Side-chain replacements in a minibinder against a Schaalia DUF2218 protein

The starting design is an 85-residue helical minibinder that rests its second and third helices against a DUF2218 domain-containing protein from an unclassified Schaalia.

Target: MTITSTGTCATSRAARYSKQLVSHMSRRHGGEWDSEADRGYILFPTTRADLKCADDMMTITVEAEDEETATFLEDVIERHLVKFGAKDNLTMQWTRS

Starting design: SVADAALQAKLDELRGLLREIRDIYRNNNDKEAMAERFEEAQAVRDEIRAMVERGGAAARLVERYLRQAGLLMLQISVAAEENEQ

A model of the two together, with the target as the first chain:
């Protein structure tokens, strides 16, 4: 059983920040960004995050084995995004399914 | 349950791998060595899941432990990335 959490962030630089997130966070366990499709993924030891961009909106979906892991992933991803886009005051809205 | 010697041996193996991951992080944060140990730990977690009966009380306790181990692995992986530059 897994928990799915979907985060959204509206920004005119969605593809730029998504590429930056994938490039930085994929260094240990893998991941790829596809600039033609404006989507990609990041691997973690036990799970993954999937990213896509459309209409100035970044959408990130994480899968986690439990609620604590989902919360940890949401926090990790969001604080990286906030750091990369510090001048844009970015925030994410997360919804669990 | 605790009487299953094969299951206990695998749980001990997982605990040892988690300790090794932590030690690698503390000593030199060696990316390749950690990646190898993370892969081994994940394989052992999967093996333990295959050994337990679905839906039993013992299976639920083991599953909770496996999820806690997975979260620890994730926490160490993120810390290692944030402290490697």

The binder's third helix lays Leu71, Leu74 and Val78 around target Phe72. On one side of this patch, binder arginines meet target Glu65 and Asp66; on the other, binder loops and helix ends gather around target Arg28. All structures and binding effects here are computed estimates, and none has been tested by experiment. Each variant makes its replacements in the running best, initially the starting design, and is compared with it.

1. Binder Leu74, in the third helix, packs against target Phe44, Phe72 and Leu73. What is the binding outcome of Leu74Asn? Prediction: no meaningful shift. Asn74 still touches Phe72 and hydrogen-bonds to target Thr46, which may offset the lost hydrophobic contact. The running best keeps leucine.

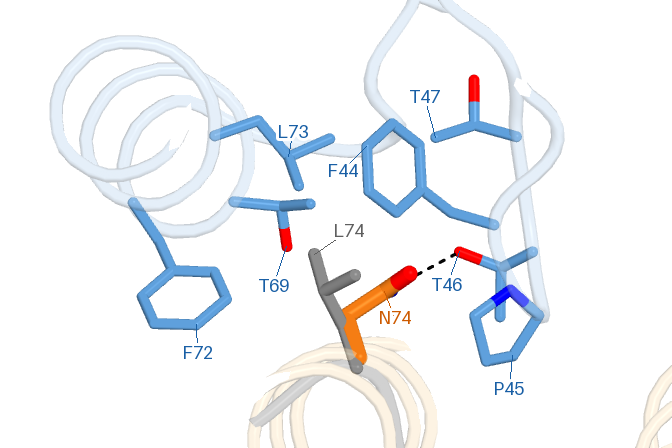
Leu74Asn near target Phe44, Thr46, Phe72 and Leu73, with the old side chain gray, the new one orange and target residues blue. Dashes in these pictures mark polar contacts in a single prediction; the text counts only contacts that most of the models share.

2. Binder Glu82, late in the third helix, forms a salt bridge with target Arg79. Should we expect Glu82Asp to boost binding? Prediction: no, expect little change. Asp82 keeps the bridge, so a shorter acid seems to serve equally well. Glu82 stays.

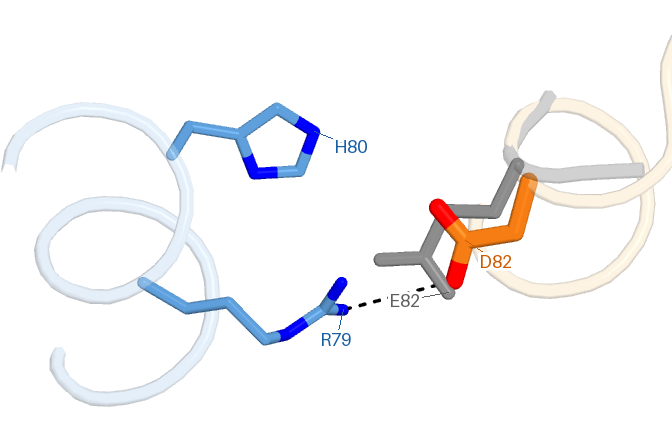
Glu82Asp beside target Arg79 and His80.

3. Binder Arg67, in the third helix, lies against target Glu65 and pairs with Asp66, while Glu84 in the tail pairs with target Arg28. Does the Arg67Tyr, Glu84Gln variant show enhanced affinity? Prediction: no, greatly diminished. The model finds no reliable placement for the binder. Removing charge pairs at both ends of the interface may explain this, though neither replacement can be singled out.

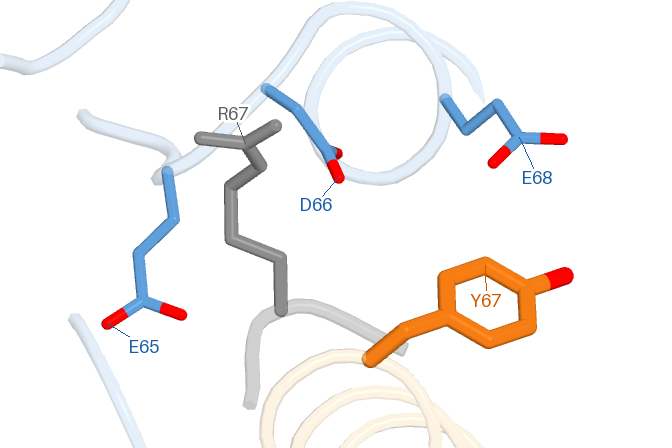
Arg67Tyr, overlaid on the earlier design's pose, near target Glu65, Asp66 and Glu68.

4. Binder Leu74 again sits among target Phe44, Phe72 and Leu73. What happens to binding in the Leu74Met variant? Prediction: it likely goes down. Met74 keeps those neighbors and also reaches target Pro45, so added contact is no guarantee of gain. Since asparagine is tolerated, a compact, branched shape may matter more here than hydrophobicity alone.

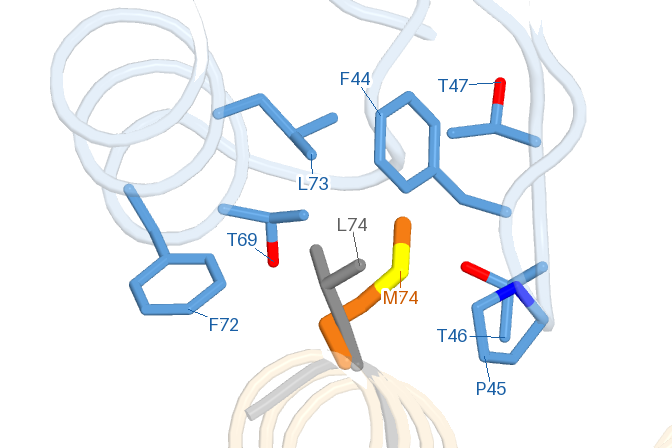
Leu74Met among target Phe44, Pro45, Phe72 and Leu73.

5. Binder Lys31, in the second helix, hydrogen-bonds to the backbone of target Arg27 and leans on Arg28. Binder Ala80, in the third, bonds to Arg28 through its own backbone. If the running best acquires Lys31Glu and Ala80Lys, which way does binding move? Prediction: far downward, most likely. Glu31 forms a salt bridge with Arg28, but Lys80 brings positive charge against that same arginine and the backbone bond disappears. Repulsion may outweigh the new bridge, although the two effects are not separated.

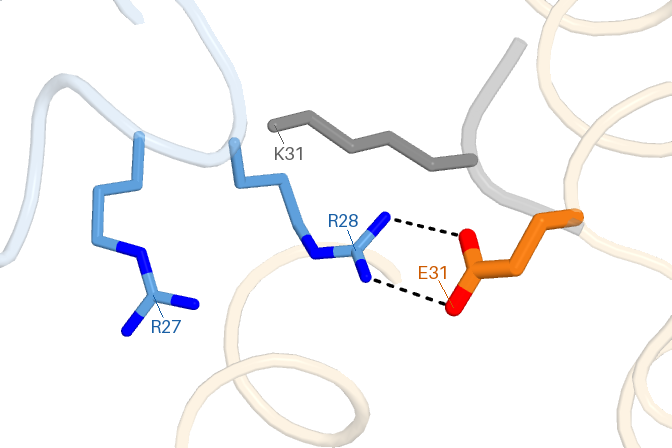
Lys31Glu beside target Arg27 and Arg28.

6. Binder Leu71, in the third helix, rests on target Glu68, Thr69 and Phe72, and Glu84 pairs with target Arg28. What is the binding outcome of Leu71Glu with Glu84Gln? Prediction: a large reduction. No dependable bound arrangement emerges. An acid seems poorly suited beside Phe72 and Glu68, but Glu84Gln also appears in variant 3 and could contribute to both losses.

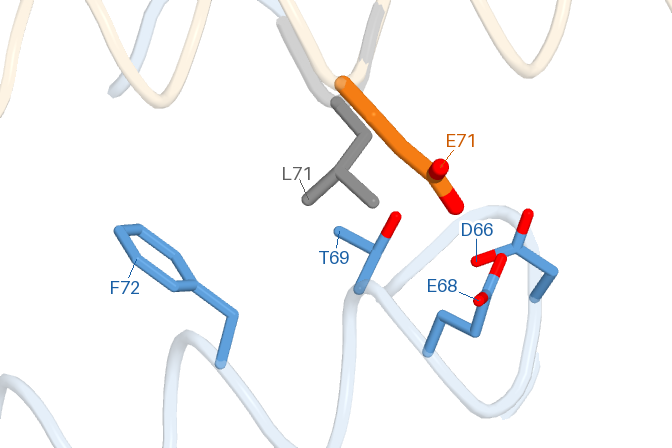
Leu71Glu, overlaid on the earlier design's pose, near target Asp66, Glu68, Thr69 and Phe72.

7. In the third helix, binder Val78 touches target Phe72 and Val76, and Glu82 pairs with target Arg79. Should we expect Val78Met with Glu82Leu to boost binding? Prediction: no, expect a decline. Met78 additionally reaches target Phe44, but Leu82 finds no lasting partner and binder Met73 leaves target Pro45. The missing bridge, the bulkier methionine or both could be responsible.

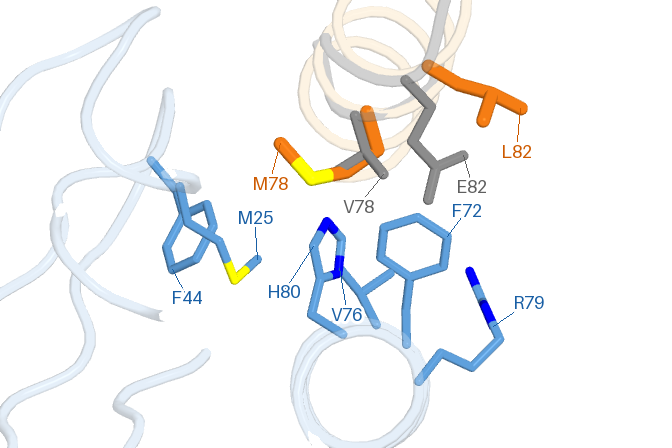
Val78Met and Glu82Leu near target Phe44, Phe72, Val76 and Arg79.

8. Binder Lys31 bonds to the backbone of target Arg27 and lies against Arg28. Does the Lys31Ala variant show enhanced affinity over the running best? Prediction: yes, enhanced. Ala31 gives up the hydrogen bond but still touches Arg28. Binder Asn29 gains a backbone bond to Arg28 and binder Glu81 meets target His80, while binder Phe38 leaves target His29. Removing a long, positive side chain beside two arginines plausibly lets this edge settle. This variant becomes the running best.

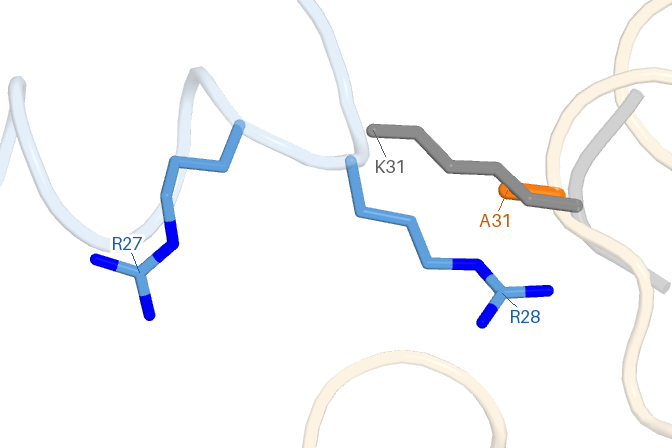
Lys31Ala beside target Arg27 and Arg28.

9. Binder Asn29, in a loop, now bonds to target Arg28 through both backbone and side chain, and Met73 in the third helix rests on target Pro45. What happens to binding with Asn29Gln and Met73Gln? Prediction: it likely falls steeply. The binder's position becomes uncertain. A longer amide may spoil the loop's hydrogen bonding, and a polar group may suit proline poorly; either could be the cause.

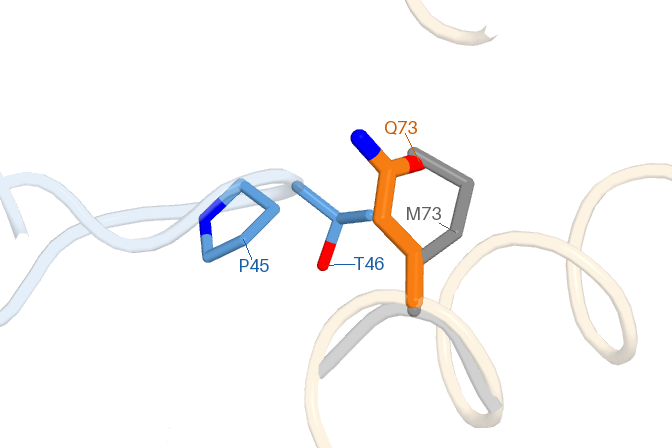
Met73Gln beside target Pro45 and Thr46.

10. Binder Leu74 still contacts target Phe44, Phe72 and Leu73. Suppose the running best acquires Leu74Gln: which direction does binding move? Prediction: sharply downward, most likely. The modeled complex is too uncertain to assign contacts. Polarity alone cannot explain this, given the earlier result with asparagine. Glutamine may combine methionine's awkward length with the cost of burying an amide.

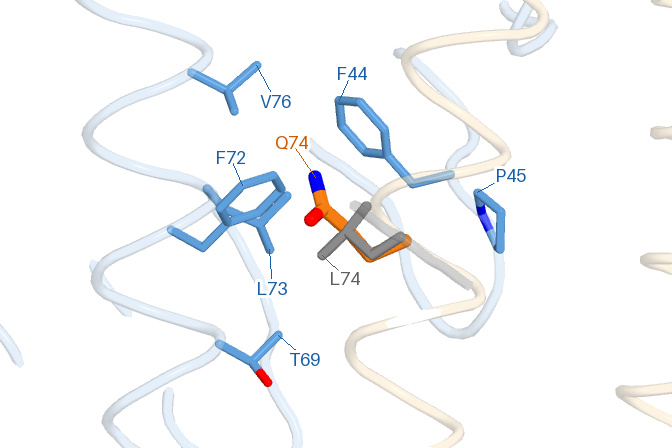
Leu74Gln, overlaid on the earlier design's pose, among target Phe44, Pro45, Phe72 and Leu73.

11. Binder Ala31 touches target Arg28, and Glu84 both lies against that arginine and pairs with its charge. What is the binding outcome of Ala31Ile with Glu84Pro? Prediction: a reduction. Ile31 keeps the contact, whereas Pro84 only grazes Arg28. The lost salt bridge is a plausible cause, but extra bulk at position 31 may contribute.

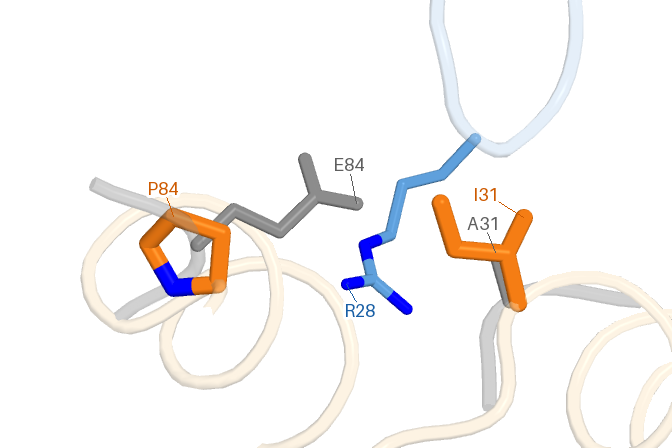
Ala31Ile and Glu84Pro around target Arg28.

12. Binder Arg49, in the second helix, forms a salt bridge with target Glu65. Should we expect Arg49Val to boost binding? Prediction: no, expect a steep decline. Short, neutral Val49 has no consistent contact with the target, and binder Ala31 loses touch with target Arg28 far across the interface. This lone replacement suggests that the bridge helps hold the whole binder in position.

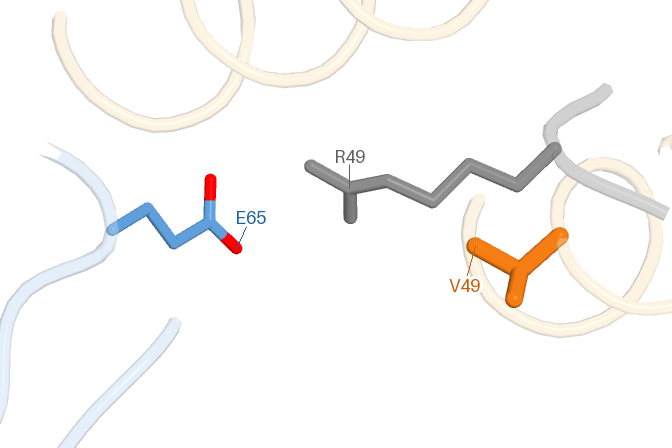
Arg49Val near target Glu65.

13. Binder Gly70, in the third helix, just brushes target Thr46. Does the Gly70Met variant show enhanced affinity? Prediction: no, diminished. Met70 packs against Thr46, but binder Ala31, Met73 and Glu81 lose contact with target Arg28, Pro45 and His80, respectively, and binder Glu63 nears the like-charged target Glu65. The added side chain seems to nudge the binder out of place.

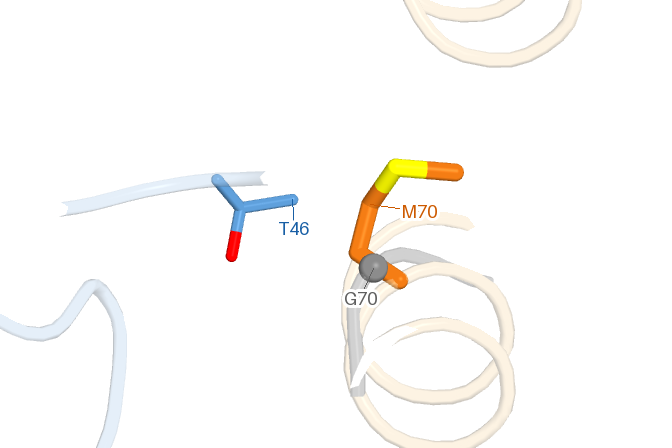
Gly70Met beside target Thr46.

14. Binder Gly70 again makes only faint contact with target Thr46. What happens to binding in the Gly70Asp variant? Prediction: it likely drops a long way. Asp70 meets Thr46 but puts negative charge near target Glu65. Binder Leu71 leaves target Phe72, and the contacts of binder Asn29 and Ala31 with target Arg28 are partly lost. Repulsion probably compounds the crowding suggested by methionine.

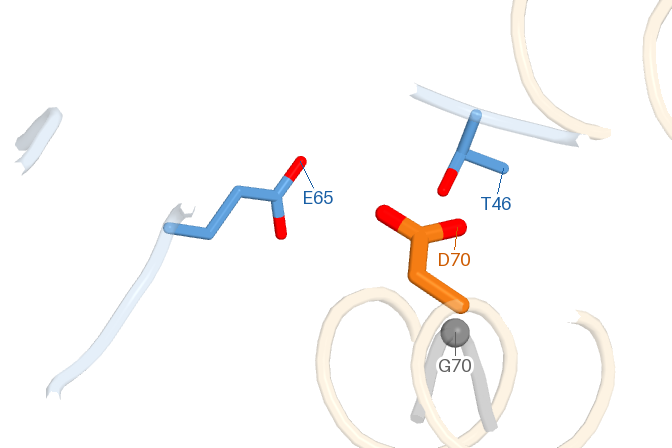
Gly70Asp near target Thr46 and Glu65.

15. Binder Arg45, in the second helix, pairs with target Glu65, while Leu74 contacts target Phe44, Phe72 and Leu73. If the running best acquires Arg45Ala and Leu74Met, where does binding move? Prediction: far downward, most likely. Ala45 has no stable partner, while Met74 spreads onto target Thr46, Thr47 and Thr69. Leu74Met alone gives a milder loss in the starting design, so the missing bridge probably adds to the cost.

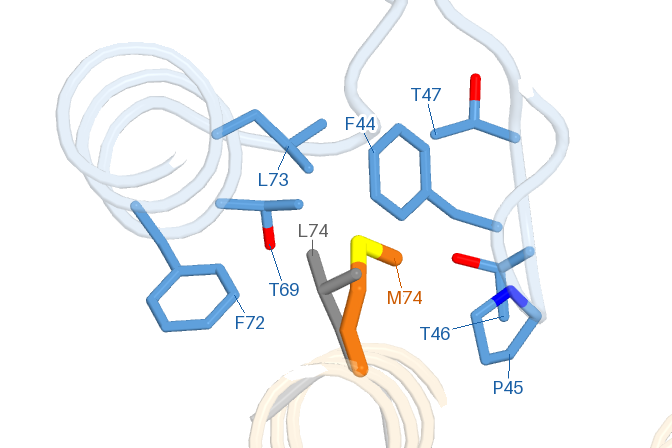
Leu74Met among target Phe44, Thr46, Thr47, Thr69, Phe72 and Leu73.

16. In the running best, binder Arg67 lies against target Asp66 without a steady salt bridge. What is the binding outcome of Arg67Ile? Prediction: no meaningful shift. Ile67 touches target Glu65 and Asp66, so packing seems sufficient here, and lost charge at this position may not explain variant 3. Arg67 stays.

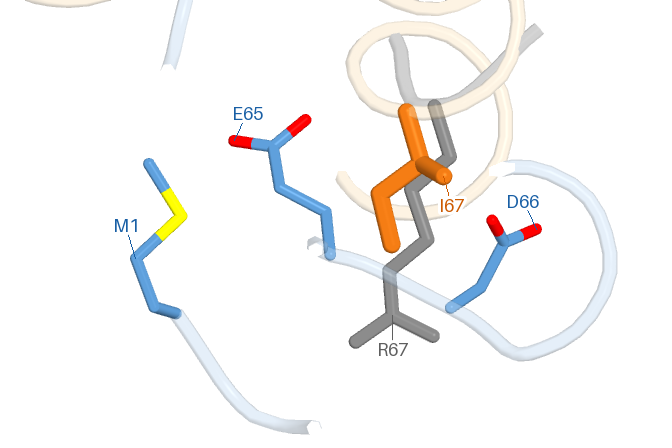
Arg67Ile near target Met1, Glu65 and Asp66.

17. Binder Asp46, in the second helix, has no regular target contact. Binder Glu81, in the third, hydrogen-bonds to target His24 and His80 and touches Arg28 and His29. Should we expect Asp46Ile with Glu81Leu to boost binding? Prediction: yes, a boost is likely. Ile46 also stays clear of the target, while Leu81 nestles against target His24, Met25 and Arg28. Binder Phe38 regains target His29, and Met73 reaches target Thr46. Leucine may suit this partly hydrophobic spot better than an acid that must shed water, but an indirect effect of Ile46 remains possible. Both replacements enter the running best.

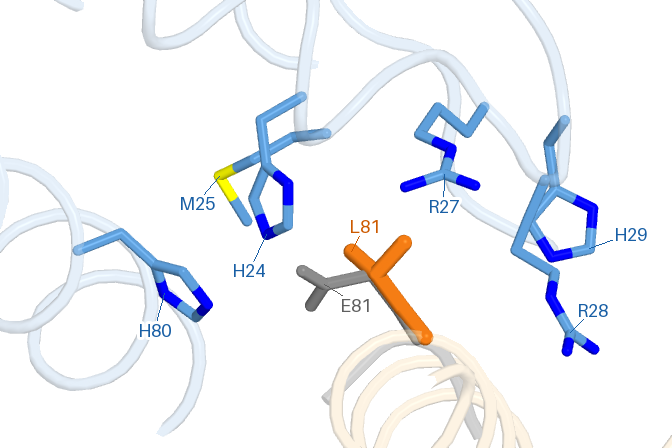
Glu81Leu among target His24, Met25, Arg28, His29 and His80.

18. Binder Arg45 pairs with target Glu65, and Gln75 in the third helix rests on target Phe72. Does the Arg45His, Gln75Ala variant show enhanced affinity? Prediction: no, much diminished. Ala75 still touches Phe72, while His45 meets target Thr46 in place of Glu65, and some contacts with target Arg28 disappear. Shorter and mostly uncharged, histidine is probably a poor substitute for arginine, though Gln75Ala may share the cost.

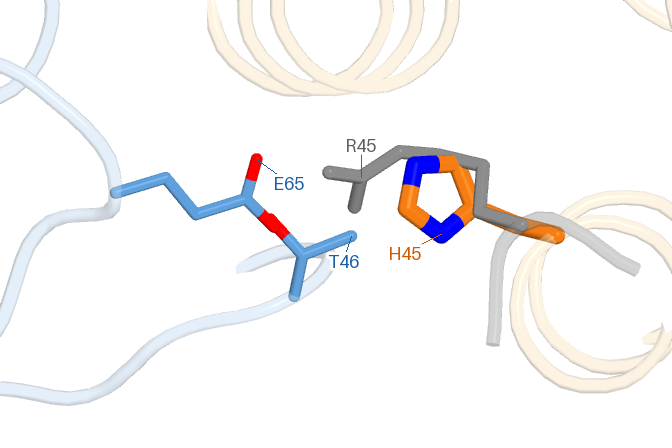
Arg45His near target Thr46 and Glu65.

19. Binder Arg45 pairs with target Glu65, and Glu84 now pairs with both target Arg27 and Arg28. What happens to binding with Arg45Glu and Glu84Leu? Prediction: it likely goes down sharply. Glu45 makes no lasting contact, Leu84 merely rests on Arg27, and binder Leu81 leaves target His24. Losing salt bridges at opposite edges probably loosens the whole interface, with each replacement's share unknown.

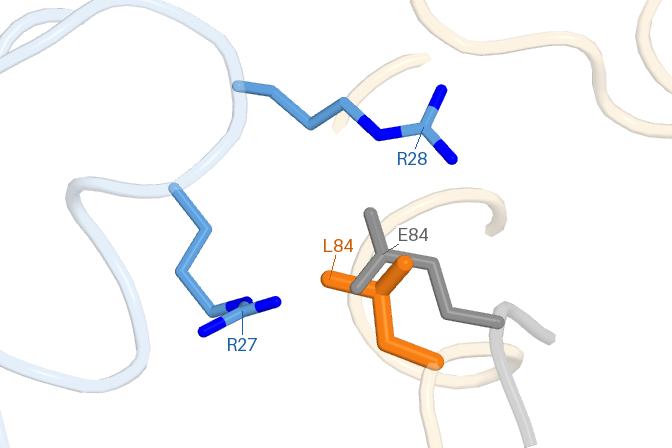
Glu84Leu beside target Arg27 and Arg28.

The overall best is variant 17, carrying Lys31Ala, Asp46Ile and Glu81Leu. Its interface is modeled with confidence, and it is predicted to bind far better than the starting design.

Final design: SVADAALQAKLDELRGLLREIRDIYRNNNDAEAMAERFEEAQAVRIEIRAMVERGGAAARLVERYLRQAGLLMLQISVAALENEQ

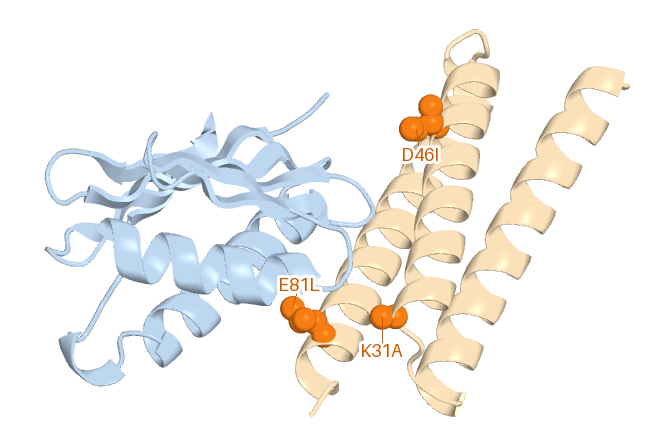
The final complex, with the target pale blue, the binder pale orange and side chains that differ from the start as orange spheres.

The predictions favor a closely fitted hydrophobic center with charge pairs at its edges. Binder Leu71, Leu74 and Val78 cover target Phe72, with Met73 on target Pro45. Position 74 seems to need a compact side chain: leucine or asparagine, rather than methionine or glutamine. Position 70 does best as glycine, with added bulk disfavored and an acid especially so.

Target Glu65 calls for long, positive side chains. The case for binder Arg49 is direct, while that for Arg45 rests on paired replacements. Binder position 67 accepts isoleucine as well as arginine, and position 82 accepts either acid opposite target Arg79.

Around target Arg27 and Arg28, the predictions favor a small, neutral residue at binder position 31. Paired replacements also support keeping the hydrogen bonds of binder Asn29 and Ala80 and the charge of Glu84, and placing leucine at 81, against target His24 and Met25, alongside Ile46. They argue against bringing like charge near target Arg28 or Glu65, and against enlarging a side chain merely to touch more of the target.